Researcher: The target is a GreA/GreB family elongation factor from Neolewinella.

Target sequence: MELTRTQQATKDAIVKQITKMKQESLDNIMKMQRMDNQEAKKETEDGMNMFEDGKVDQARNRVTARSSVADALAQDINLLKGINTITPTEEIQMGDVVHTDKGKFFVACASDAFTIEGEKYIGISTESPLFRALLGKHDGDTVTVNGNDFKLKKSF

Starting minibinder: DEELEELIKFYKQFKKKFKNAKKAYEEYGVYDEKEYKNLMKYFKSDMEDLEKKIEKRKKELEQ

Folding the sequences together gives this model.
């Protein structure tokens, strides 16, 4: 199936917006890390006890949690760079906008909800329960995720 | 105070993102389970840290 100019423009706008949101999240992680580094430097300059139990573990836990999310964000941004070069098929796949009675979902990576020209979208990952339920389904089918029914409409 | 205002802004953003992600996972299943757990751990860890930083800065400004 070939995309219309409007559908292609919509996909391009979605990718741009999700990429922006992911980059903003990475910037926030870096800012939080800078705050921790500045606080640690100030404490060292003031002669604070370097053996304060609990503070080292808590800081390590924050760094580990941030690194895990930052890695995922970077992978998502790389994934998005080529996603609109994928040729559409009759099967729901990476790069599709899936229309349902409960919302419009872009198959790439999970995101917060966002709006493009008055329409609300949410990114979903191919590893998600929603995408797994959508595999092999077509317009008119119903899928159930976490007790919620989604009726499929025309996708692109 | 610019520092306190910035900390509160980050805290509110994290809290909103935490609530939105939880709702999206529970209602729509938009995350895989491992990604969701990592994301929730990250939000909770930094929200707790921001709460401490906000309280500390408020105490400093009272003096």
């Amino acid at each position: 199936m070939e995309l219309t100019r409007t559908q292609q423009a919509t996909k391009d706008a979605i990718v741009k917006q999700i990429t922006k949101m992911k980059q903003e999240s990475l910037d926030n992680i870096m800012k939080m890390q800078r705050m921790d580094n500045q606080e640690a430097k100030k404490e060292t300059e003031d002669g604070m006890n370097m053996f304060e139990d609990g503070k080292v573990d808590q800081a390590r836990n924050r760094v580990t949690a941030r690194s895990s999310v930052a890695d995922a964000l970077a992978q998502d941004i790389n994934l998005l760079k080529g996603i609109n070069t994928i040729t559409p098929t009759e099967e729901i796949q990476m790069g599709d906008v899936v229309h349902t009675d409960k919302g419009k979902f872009f198959v790439a990576c999970a995101s917060d909800a966002f709006t493009i020209e008055g329409e609300k979208y949410i990114g979903i990952s191919t590893e998600s329960p929603l995408f797994r339920a959508l595999l092999g389904k077509h317009d008119g089918d119903t899928v159930t995720v976490n007790g919620n029914d989604f009726k499929l409409k025309k996708s692109f | 105070d610019e520092e306190l205002e910035e900390l509160i802004k980050f805290y509110k953003q994290f809290k909103k993102k935490f609530k939105n992600a939880k709702k999206a996972y529970e209602e729509y299943g938009v995350y895989d389970e491992k990604e969701y757990k990592n994301l929730m751990k990250y939000f909770k860890s930094d929200m707790e840290d921001l709460e401490k930083k906000i309280e500390k800065r408020k105490k400093e400004l009272e003096q």

Modeller: Every structure and binding outcome here comes from prediction, not measurement.

Researcher: The first mutant is E6Y/E27H/K53V/K56Y. Binder Glu6 pairs with target Lys31, Glu27 has a backbone hydrogen bond to target Asn148, and the lysines between them reach target Asp36 and Glu39. What happens?

Modeller: It is far less likely to bind, by the model. Tyr6 and His27 keep their partners, but Val53 and Tyr56 make no lasting contact. Losing the salt bridges to that acidic patch probably contributes.

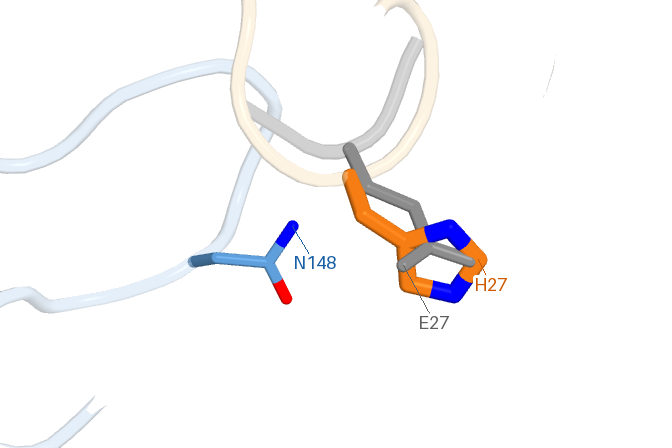
E27H beside target Asn148, with the old side chain gray, the new one orange and target residues blue. Dashes in these pictures mark polar contacts in a single prediction; the text goes by what most predictions agree on, which may be fewer bonds.

Researcher: What about E26D/E27Y/L39M/D49K? The glutamates make backbone bonds to target Asn146 and Asn148, Leu39 touches target Val69, and Asp49 pairs with target Arg62.

Modeller: Predicted binding is about the same, so the start remains the working design. Lys49 now pairs with target Asp36 and Glu39 but faces Arg62's positive charge, while binder Lys53 loses its bridge to Asp36. These gains and losses may cancel.

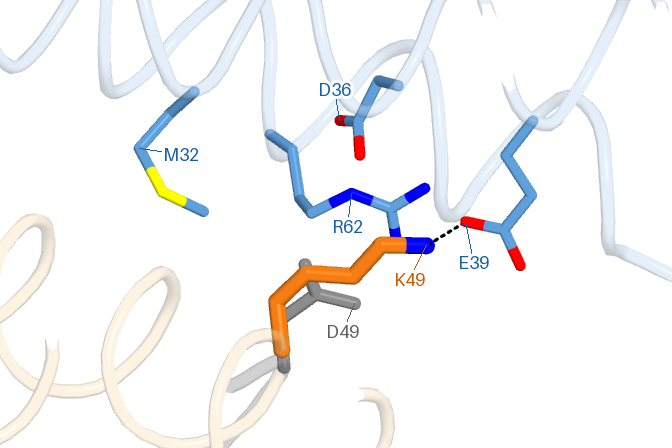
D49K among target Met32, Asp36, Glu39 and Arg62.

Researcher: E26S/E27Y/Y28T/Y42Q changes those glutamates and two tyrosines. Tyr28 lies against target Phe105, Ile122 and Phe150, and Tyr42 against target Ile29, Ala65, Arg66 and Val69.

Modeller: This is computed to be strongly unfavorable. Thr28 retains only target Phe105, Gln42 only target Ala65 and Val69, and Ser26 loses its backbone bond. The smaller, polar replacements probably cover both hydrophobic patches poorly.

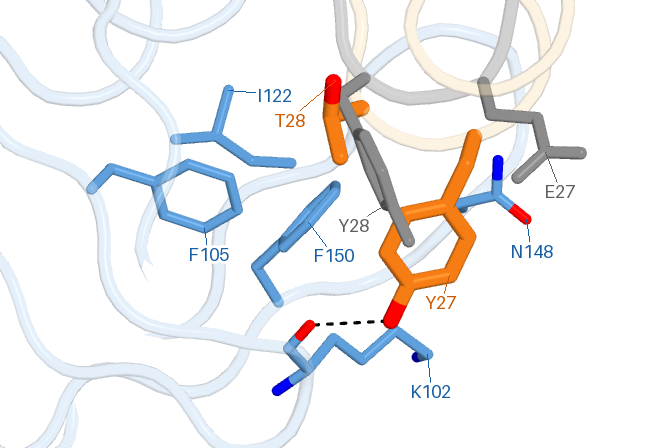
Y28T and E27Y near target Phe105, Ile122, Asn148 and Phe150.

Researcher: In L7I/N20D/N38F/K53A, Leu7 starts on target Met35, Asn20 grazes target Asp112, Asn38 hydrogen-bonds to target Ser68, and Lys53 meets the acidic patch.

Modeller: The set is predicted to weaken binding greatly. Phe38 rests on target Ser68 and Val69, but Ile7 and Ala53 lose contact, and Asp20 puts a negative charge beside Asp112. Repulsion and lost contacts could both matter.

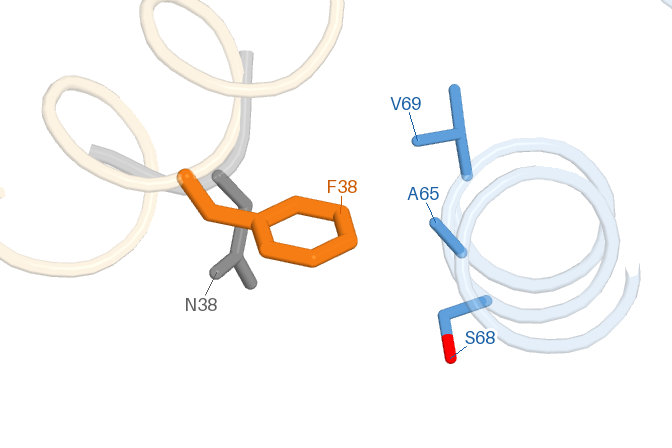
N38F beside target Ala65, Ser68 and Val69.

Researcher: How does E6W/N20H/K52N/K53R fare? It changes the partners of target Lys31, Asp112 and the acidic patch again, plus Lys52, which hydrogen-bonds to target Gln58.

Modeller: It is computed to be roughly neutral and is not kept. His20 and Asn52 have no stable partner, but Trp6 covers target Lys31 and Met35, and Arg53 reaches target Met35 and Asp36. Arginine's length and charge plausibly let it stand in for lysine.

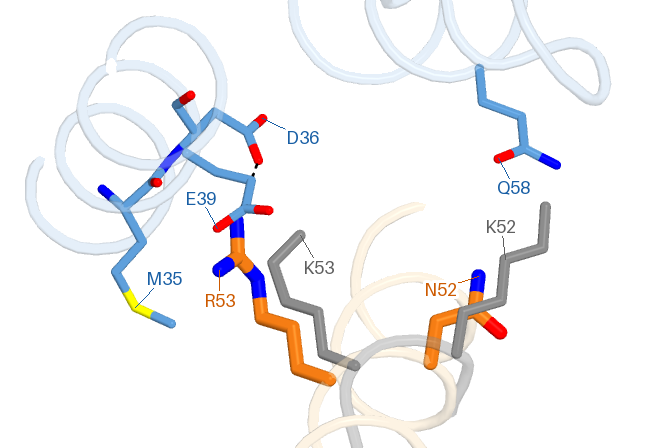
K53R and K52N with target Met35, Asp36, Glu39 and Gln58.

Researcher: Consider V30P/E35D/N38F/Y42Q. Val30, in the binder's loop, touches target Ile124 and bonds backbone to backbone with target Ser125. Glu35 sits near target Asp76, while Asn38 and Tyr42 meet the target helix around Ser68.

Modeller: By the model, this mutant is much less likely to bind. It has no reliable placement, so its contacts cannot be read. Proline lacks a backbone NH and may distort the loop, though N38F and Y42Q also appear in earlier unfavorable mutants.

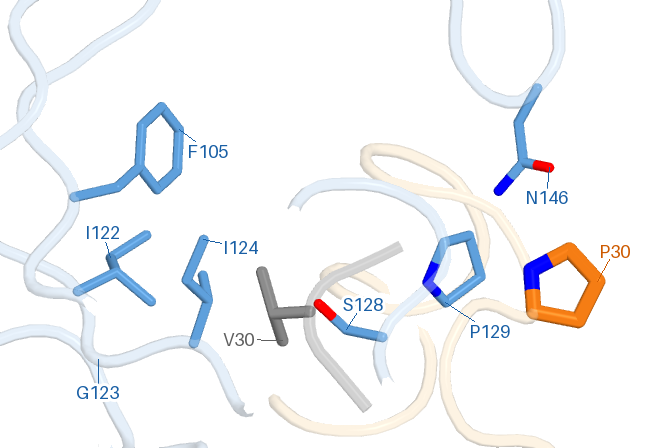
V30P laid onto the working design's pose, near target Phe105, Ile122 and Ile124.

Researcher: V30I/D49E/L50Y/K56Q alters that valine too, along with the binder residues contacting target Arg62, Met32 and Glu39, respectively.

Modeller: It is predicted to weaken binding. Glu49 and Tyr50 keep their partners, while Gln56 loses its salt bridge. Ile30 drops the backbone bond and spreads onto target Phe105 and Ile122, which binder Tyr28 no longer touches. The larger side chain may be displacing its neighbor.

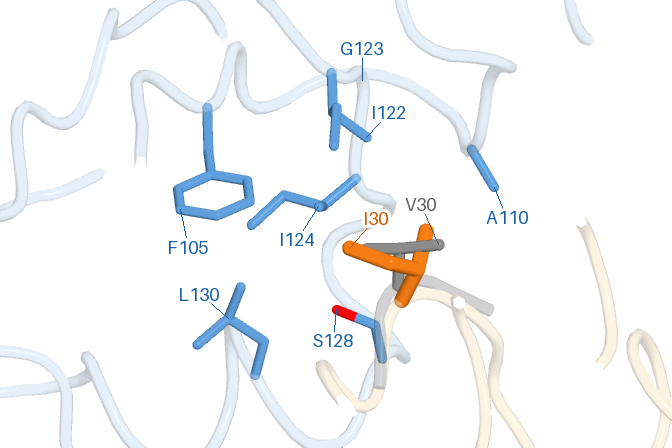
V30I among target Phe105, Ala110, Ile122 and Ile124.

Researcher: And F10L/K19N/V30E/D49L? Phe10 lies on target Lys31 and Met35, Lys19 has no regular partner, and Val30 and Asp49 touch target Ile124 and Arg62.

Modeller: It is about as likely to bind, by the model, and the working design stays. Leu10 and Leu49 both reach target Met32. Glu30 trades the backbone bond with target Ser125 for a hydrogen bond to the backbone of target Ser111. New contacts seem to offset lost ones.

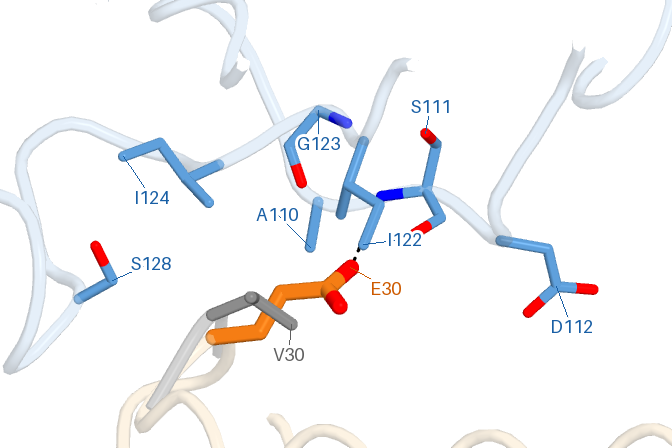
V30E near target Ala110, Ser111, Ile122 and Ile124.

Researcher: L7M/Y31H/L50V/K52R replaces residues that contact target Met35, Ala110, Met32 and Gln58, in that order.

Modeller: Computed binding hardly moves, and nothing carries forward. Met7, His31 and Val50 preserve those contacts, which may explain the tolerance. Arg52 pairs with target Glu39 but also approaches positively charged target Arg62.

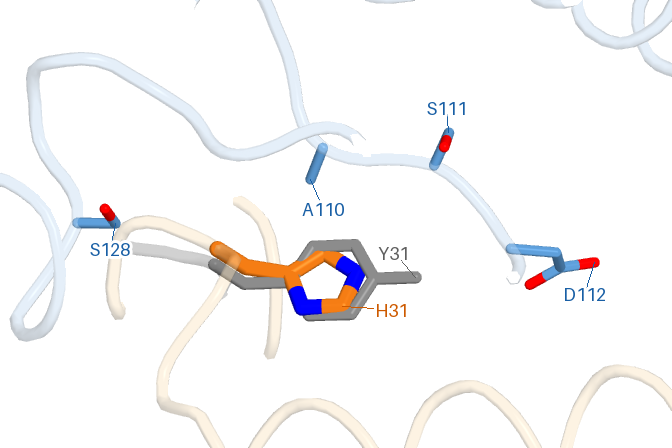
Y31H beside target Ala110, Ser111, Asp112 and Ser128.

Researcher: What of Y28F/N38I/S45A/L50A? Tyr28 covers the hydrophobic target strands, Asn38 bonds to target Ser68, Ser45 brushes target Arg62, and Leu50 meets target Met32.

Modeller: The combination is computed to be unfavorable. Ala45 settles against Arg62, but Phe28 loses target Phe105, Ile38 touches Ser68 without a hydrogen bond, and Ala50 falls short of Met32. Thinner packing is a plausible cause.

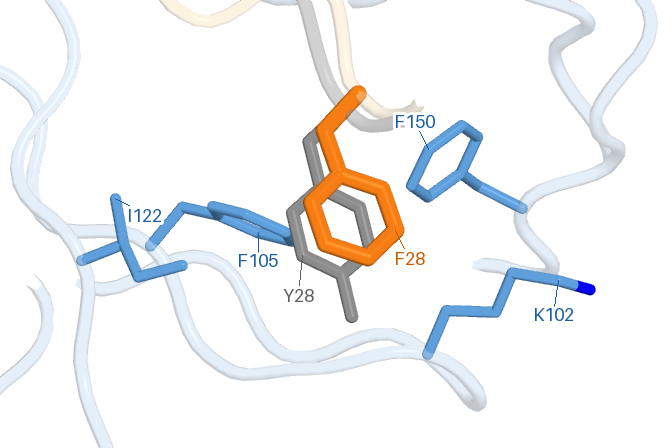
Y28F with target Lys102, Phe105, Ile122 and Phe150.

Researcher: In Q13K/D32E/L39H/K53M, Gln13 has no lasting contact, Asp32 touches target Glu127, Leu39 touches target Val69, and Lys53 bridges to target Asp36 and Glu39.

Modeller: This is predicted to strengthen binding and becomes the working design. Met53 lies along target Met35 and Asp36, Glu32 and His39 keep their partners, and Lys13 skims target Asn28. Binder Phe14 gains contact with Asn28, and binder Asp49 with target Met32 and Arg66. Reach may matter more than charge at position 53, although no change is isolated.

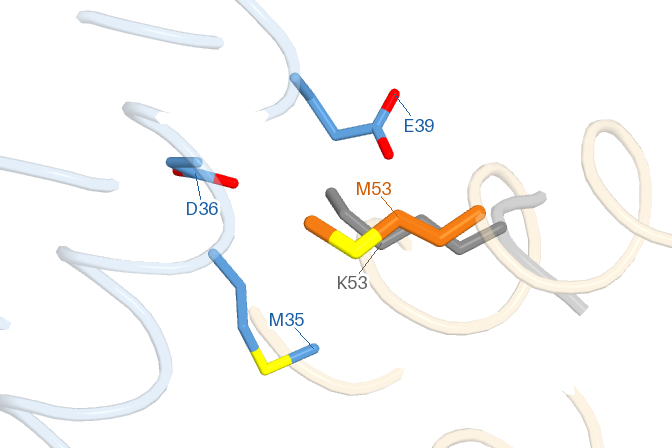
K53M beside target Met35, Asp36 and Glu39.

Researcher: From there comes G29H/E32K/H39V/D49K. Gly29, in the loop, bonds to the backbone of target Leu130. Glu32 and His39 touch target Glu127 and Val69, and Asp49 pairs with target Arg62 and Arg66.

Modeller: It is less likely to bind, by the model, despite new salt bridges from both lysines. His29 keeps the backbone bond and adds packing, but binder Tyr25 and Glu26 lose their backbone bonds to target Asn146. A side chain here may crowd the turn.

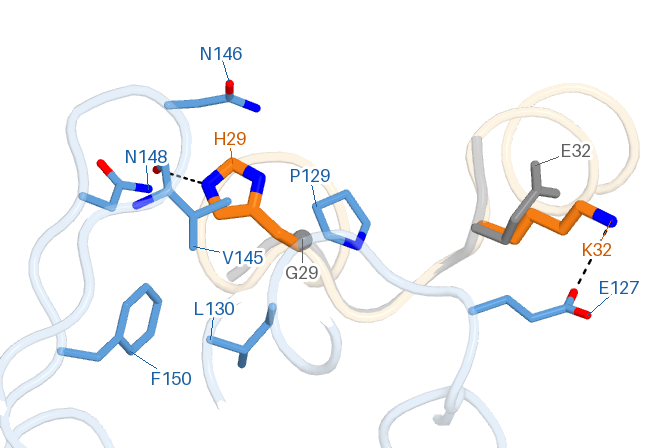
G29H and E32K near target Glu127, Pro129, Leu130 and Asn146.

Researcher: What about F10W/D49N/L50Y/E60D? Phe10 now spans target Asn28, Lys31, Met32 and Met35. Asp49 holds the target arginines, Leu50 touches Met32, and Glu60 pairs with target Lys42.

Modeller: That is computed to be highly unfavorable. Tyr50 stays on Met32, but Trp10 and Asp60 lose contact, and neutral Asn49 cannot form salt bridges. Tryptophan may be too bulky for a site that accepts phenylalanine or leucine.

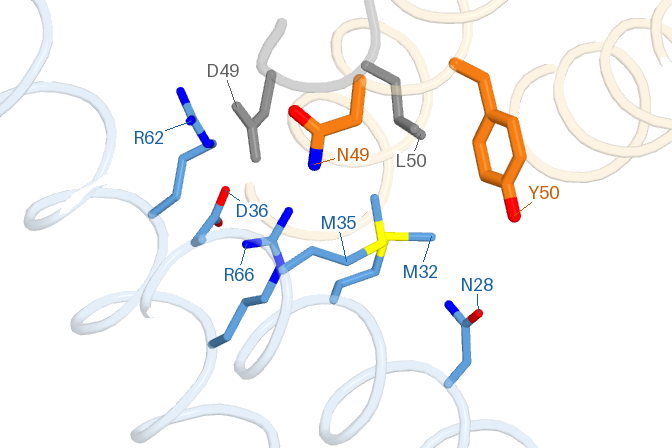
D49N and L50Y with target Met32, Asp36, Arg62 and Arg66.

Researcher: E6L/Y31S/E32Q/Y42P replaces the partners of target Lys31, Ala110 and Glu127, plus the tyrosine lying on target Ile29 and Val69.

Modeller: It is predicted to weaken binding sharply, and no trustworthy arrangement of the complex emerges. Contacts therefore cannot explain it, but proline at position 42 probably disrupts the binder's second helix.

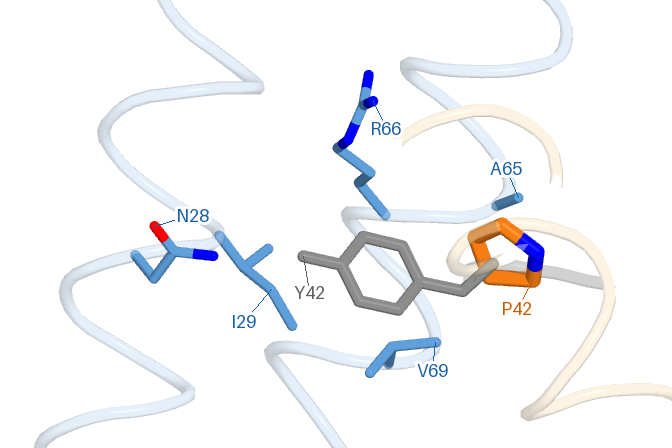
Y42P near target Ile29, Ala65, Arg66 and Val69.

Researcher: In E6A/G29Q/D46M/E60N, the acidic residues pair with target Lys31, Arg66 and Lys42, respectively, and Gly29 bonds to target Leu130. What is the result?

Modeller: The mutant is far less likely to bind, by the model. Those salt bridges vanish, though Met46 rests on target Met32 and Arg66. Gln29 keeps its backbone bond, but its neighbors lose theirs to target Asn146 and Ser125. The resemblance to G29H suggests this turn prefers glycine.

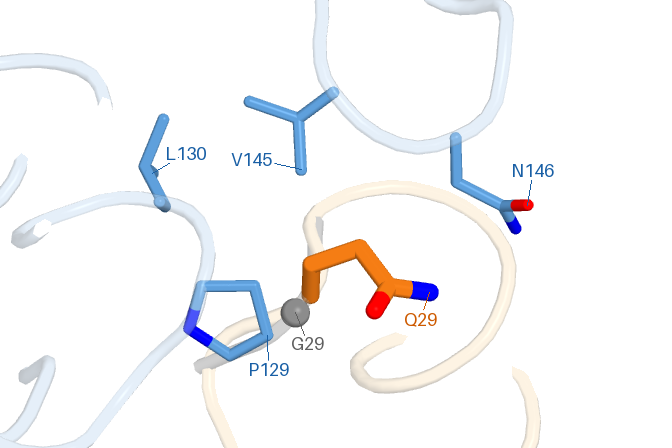
G29Q among target Pro129, Leu130, Val145 and Asn146.

Researcher: And L7F/Y31L/K41L/D49H? Leu7 now only grazes target Met35, Tyr31 touches target Ala110, Lys41 has no stable partner, and Asp49 bridges to target Arg62 and Arg66.

Modeller: These changes are computed to be unfavorable. Phe7 and Leu31 lie against the same partners, but His49 swaps salt bridges for hydrogen bonds to target Asp36 and Arg62. Binder His39 loses target Val69, and binder Met53 loses Asp36. Since an earlier mutant tolerates D49L, lost charge may not be the whole explanation.

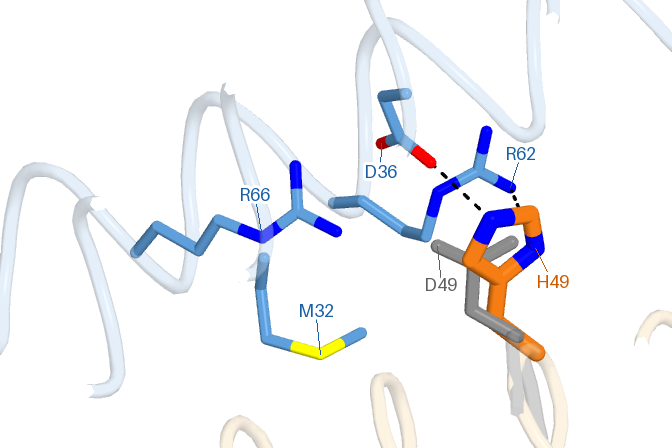
D49H with target Met32, Asp36, Arg62 and Arg66.

Researcher: How about A21T/Y42V/D46S/K58R? Ala21 and Lys58 have no regular contacts. Tyr42 covers target Ile29, Ala65, Arg66 and Val69, and Asp46 touches target Met32 and pairs with Arg66.

Modeller: It is more likely to bind, by the model, and becomes the working design. Val42 keeps the tyrosine's partners, Ser46 keeps Met32 without the salt bridge, and Thr21 brushes target Asp112. Binder Asn20, Tyr28 and Val30 gain contacts with target Asp112, Lys120 and Phe105, respectively, though hydrogen bonds to target Ser68 and Gln58 disappear. Compact, nonpolar valine may let the binder seat better, but the credit belongs to the set.

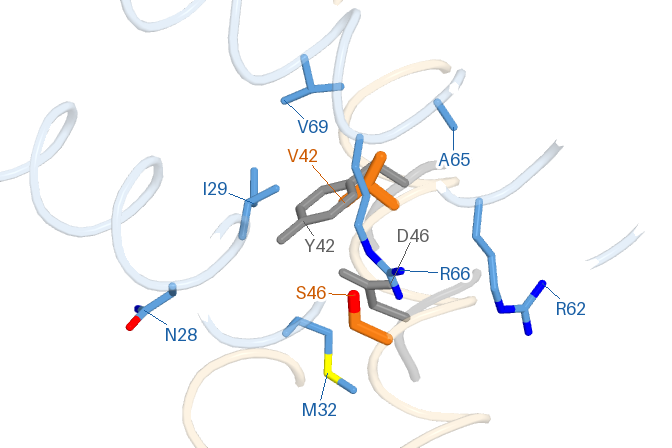
Y42V and D46S near target Ile29, Met32, Ala65, Arg66 and Val69.

Researcher: Which design is best overall?

Modeller: That one, which carries Q13K/A21T/D32E/L39H/Y42V/D46S/K53M/K58R and is predicted to bind better than the start, with a confidently modelled interface.

Final sequence: DEELEELIKFYKKFKKKFKNTKKAYEEYGVYEEKEYKNHMKVFKSSMEDLEKMIEKRRKELEQ

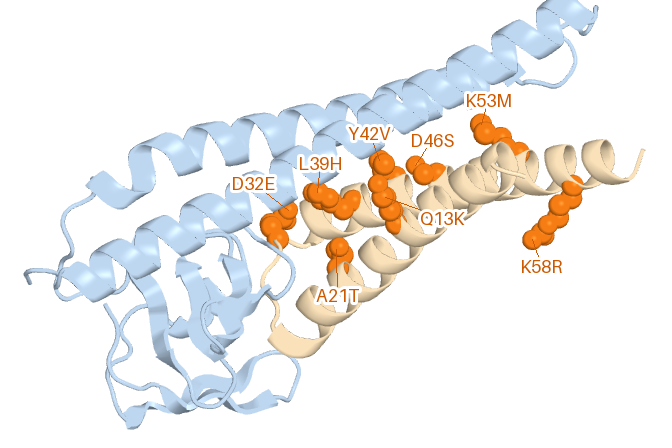
The final complex, with the target pale blue, the binder pale orange and side chains that differ from the start as orange spheres.

Researcher: What does this target want from a binder?

Modeller: Changes come in groups, so each preference is an inference. Around the binder's loop, the predictions favor Tyr28 on target Phe105, Ile122 and Phe150, followed by Gly29 and Val30, with backbone bonds from this stretch to target Ser125, Leu130, Asn146 and Asn148.

Along the binder's helices, they favor nonpolar Phe10 and Leu50 around target Met32, and a hydrophobic residue such as valine at 42 against target Ile29 and Val69. Position 53 suits a long side chain, such as methionine, that reaches target Asp36. Binder Asp49 and Lys56 complement the target's arginines and Glu39, though 49 tolerates some variation.

The predictions disfavor mutants with proline at binder position 30 or 42, a bulky residue at 29, threonine at 28, glutamine at 42, a short side chain at 53, or oversized rings at 10 and 50.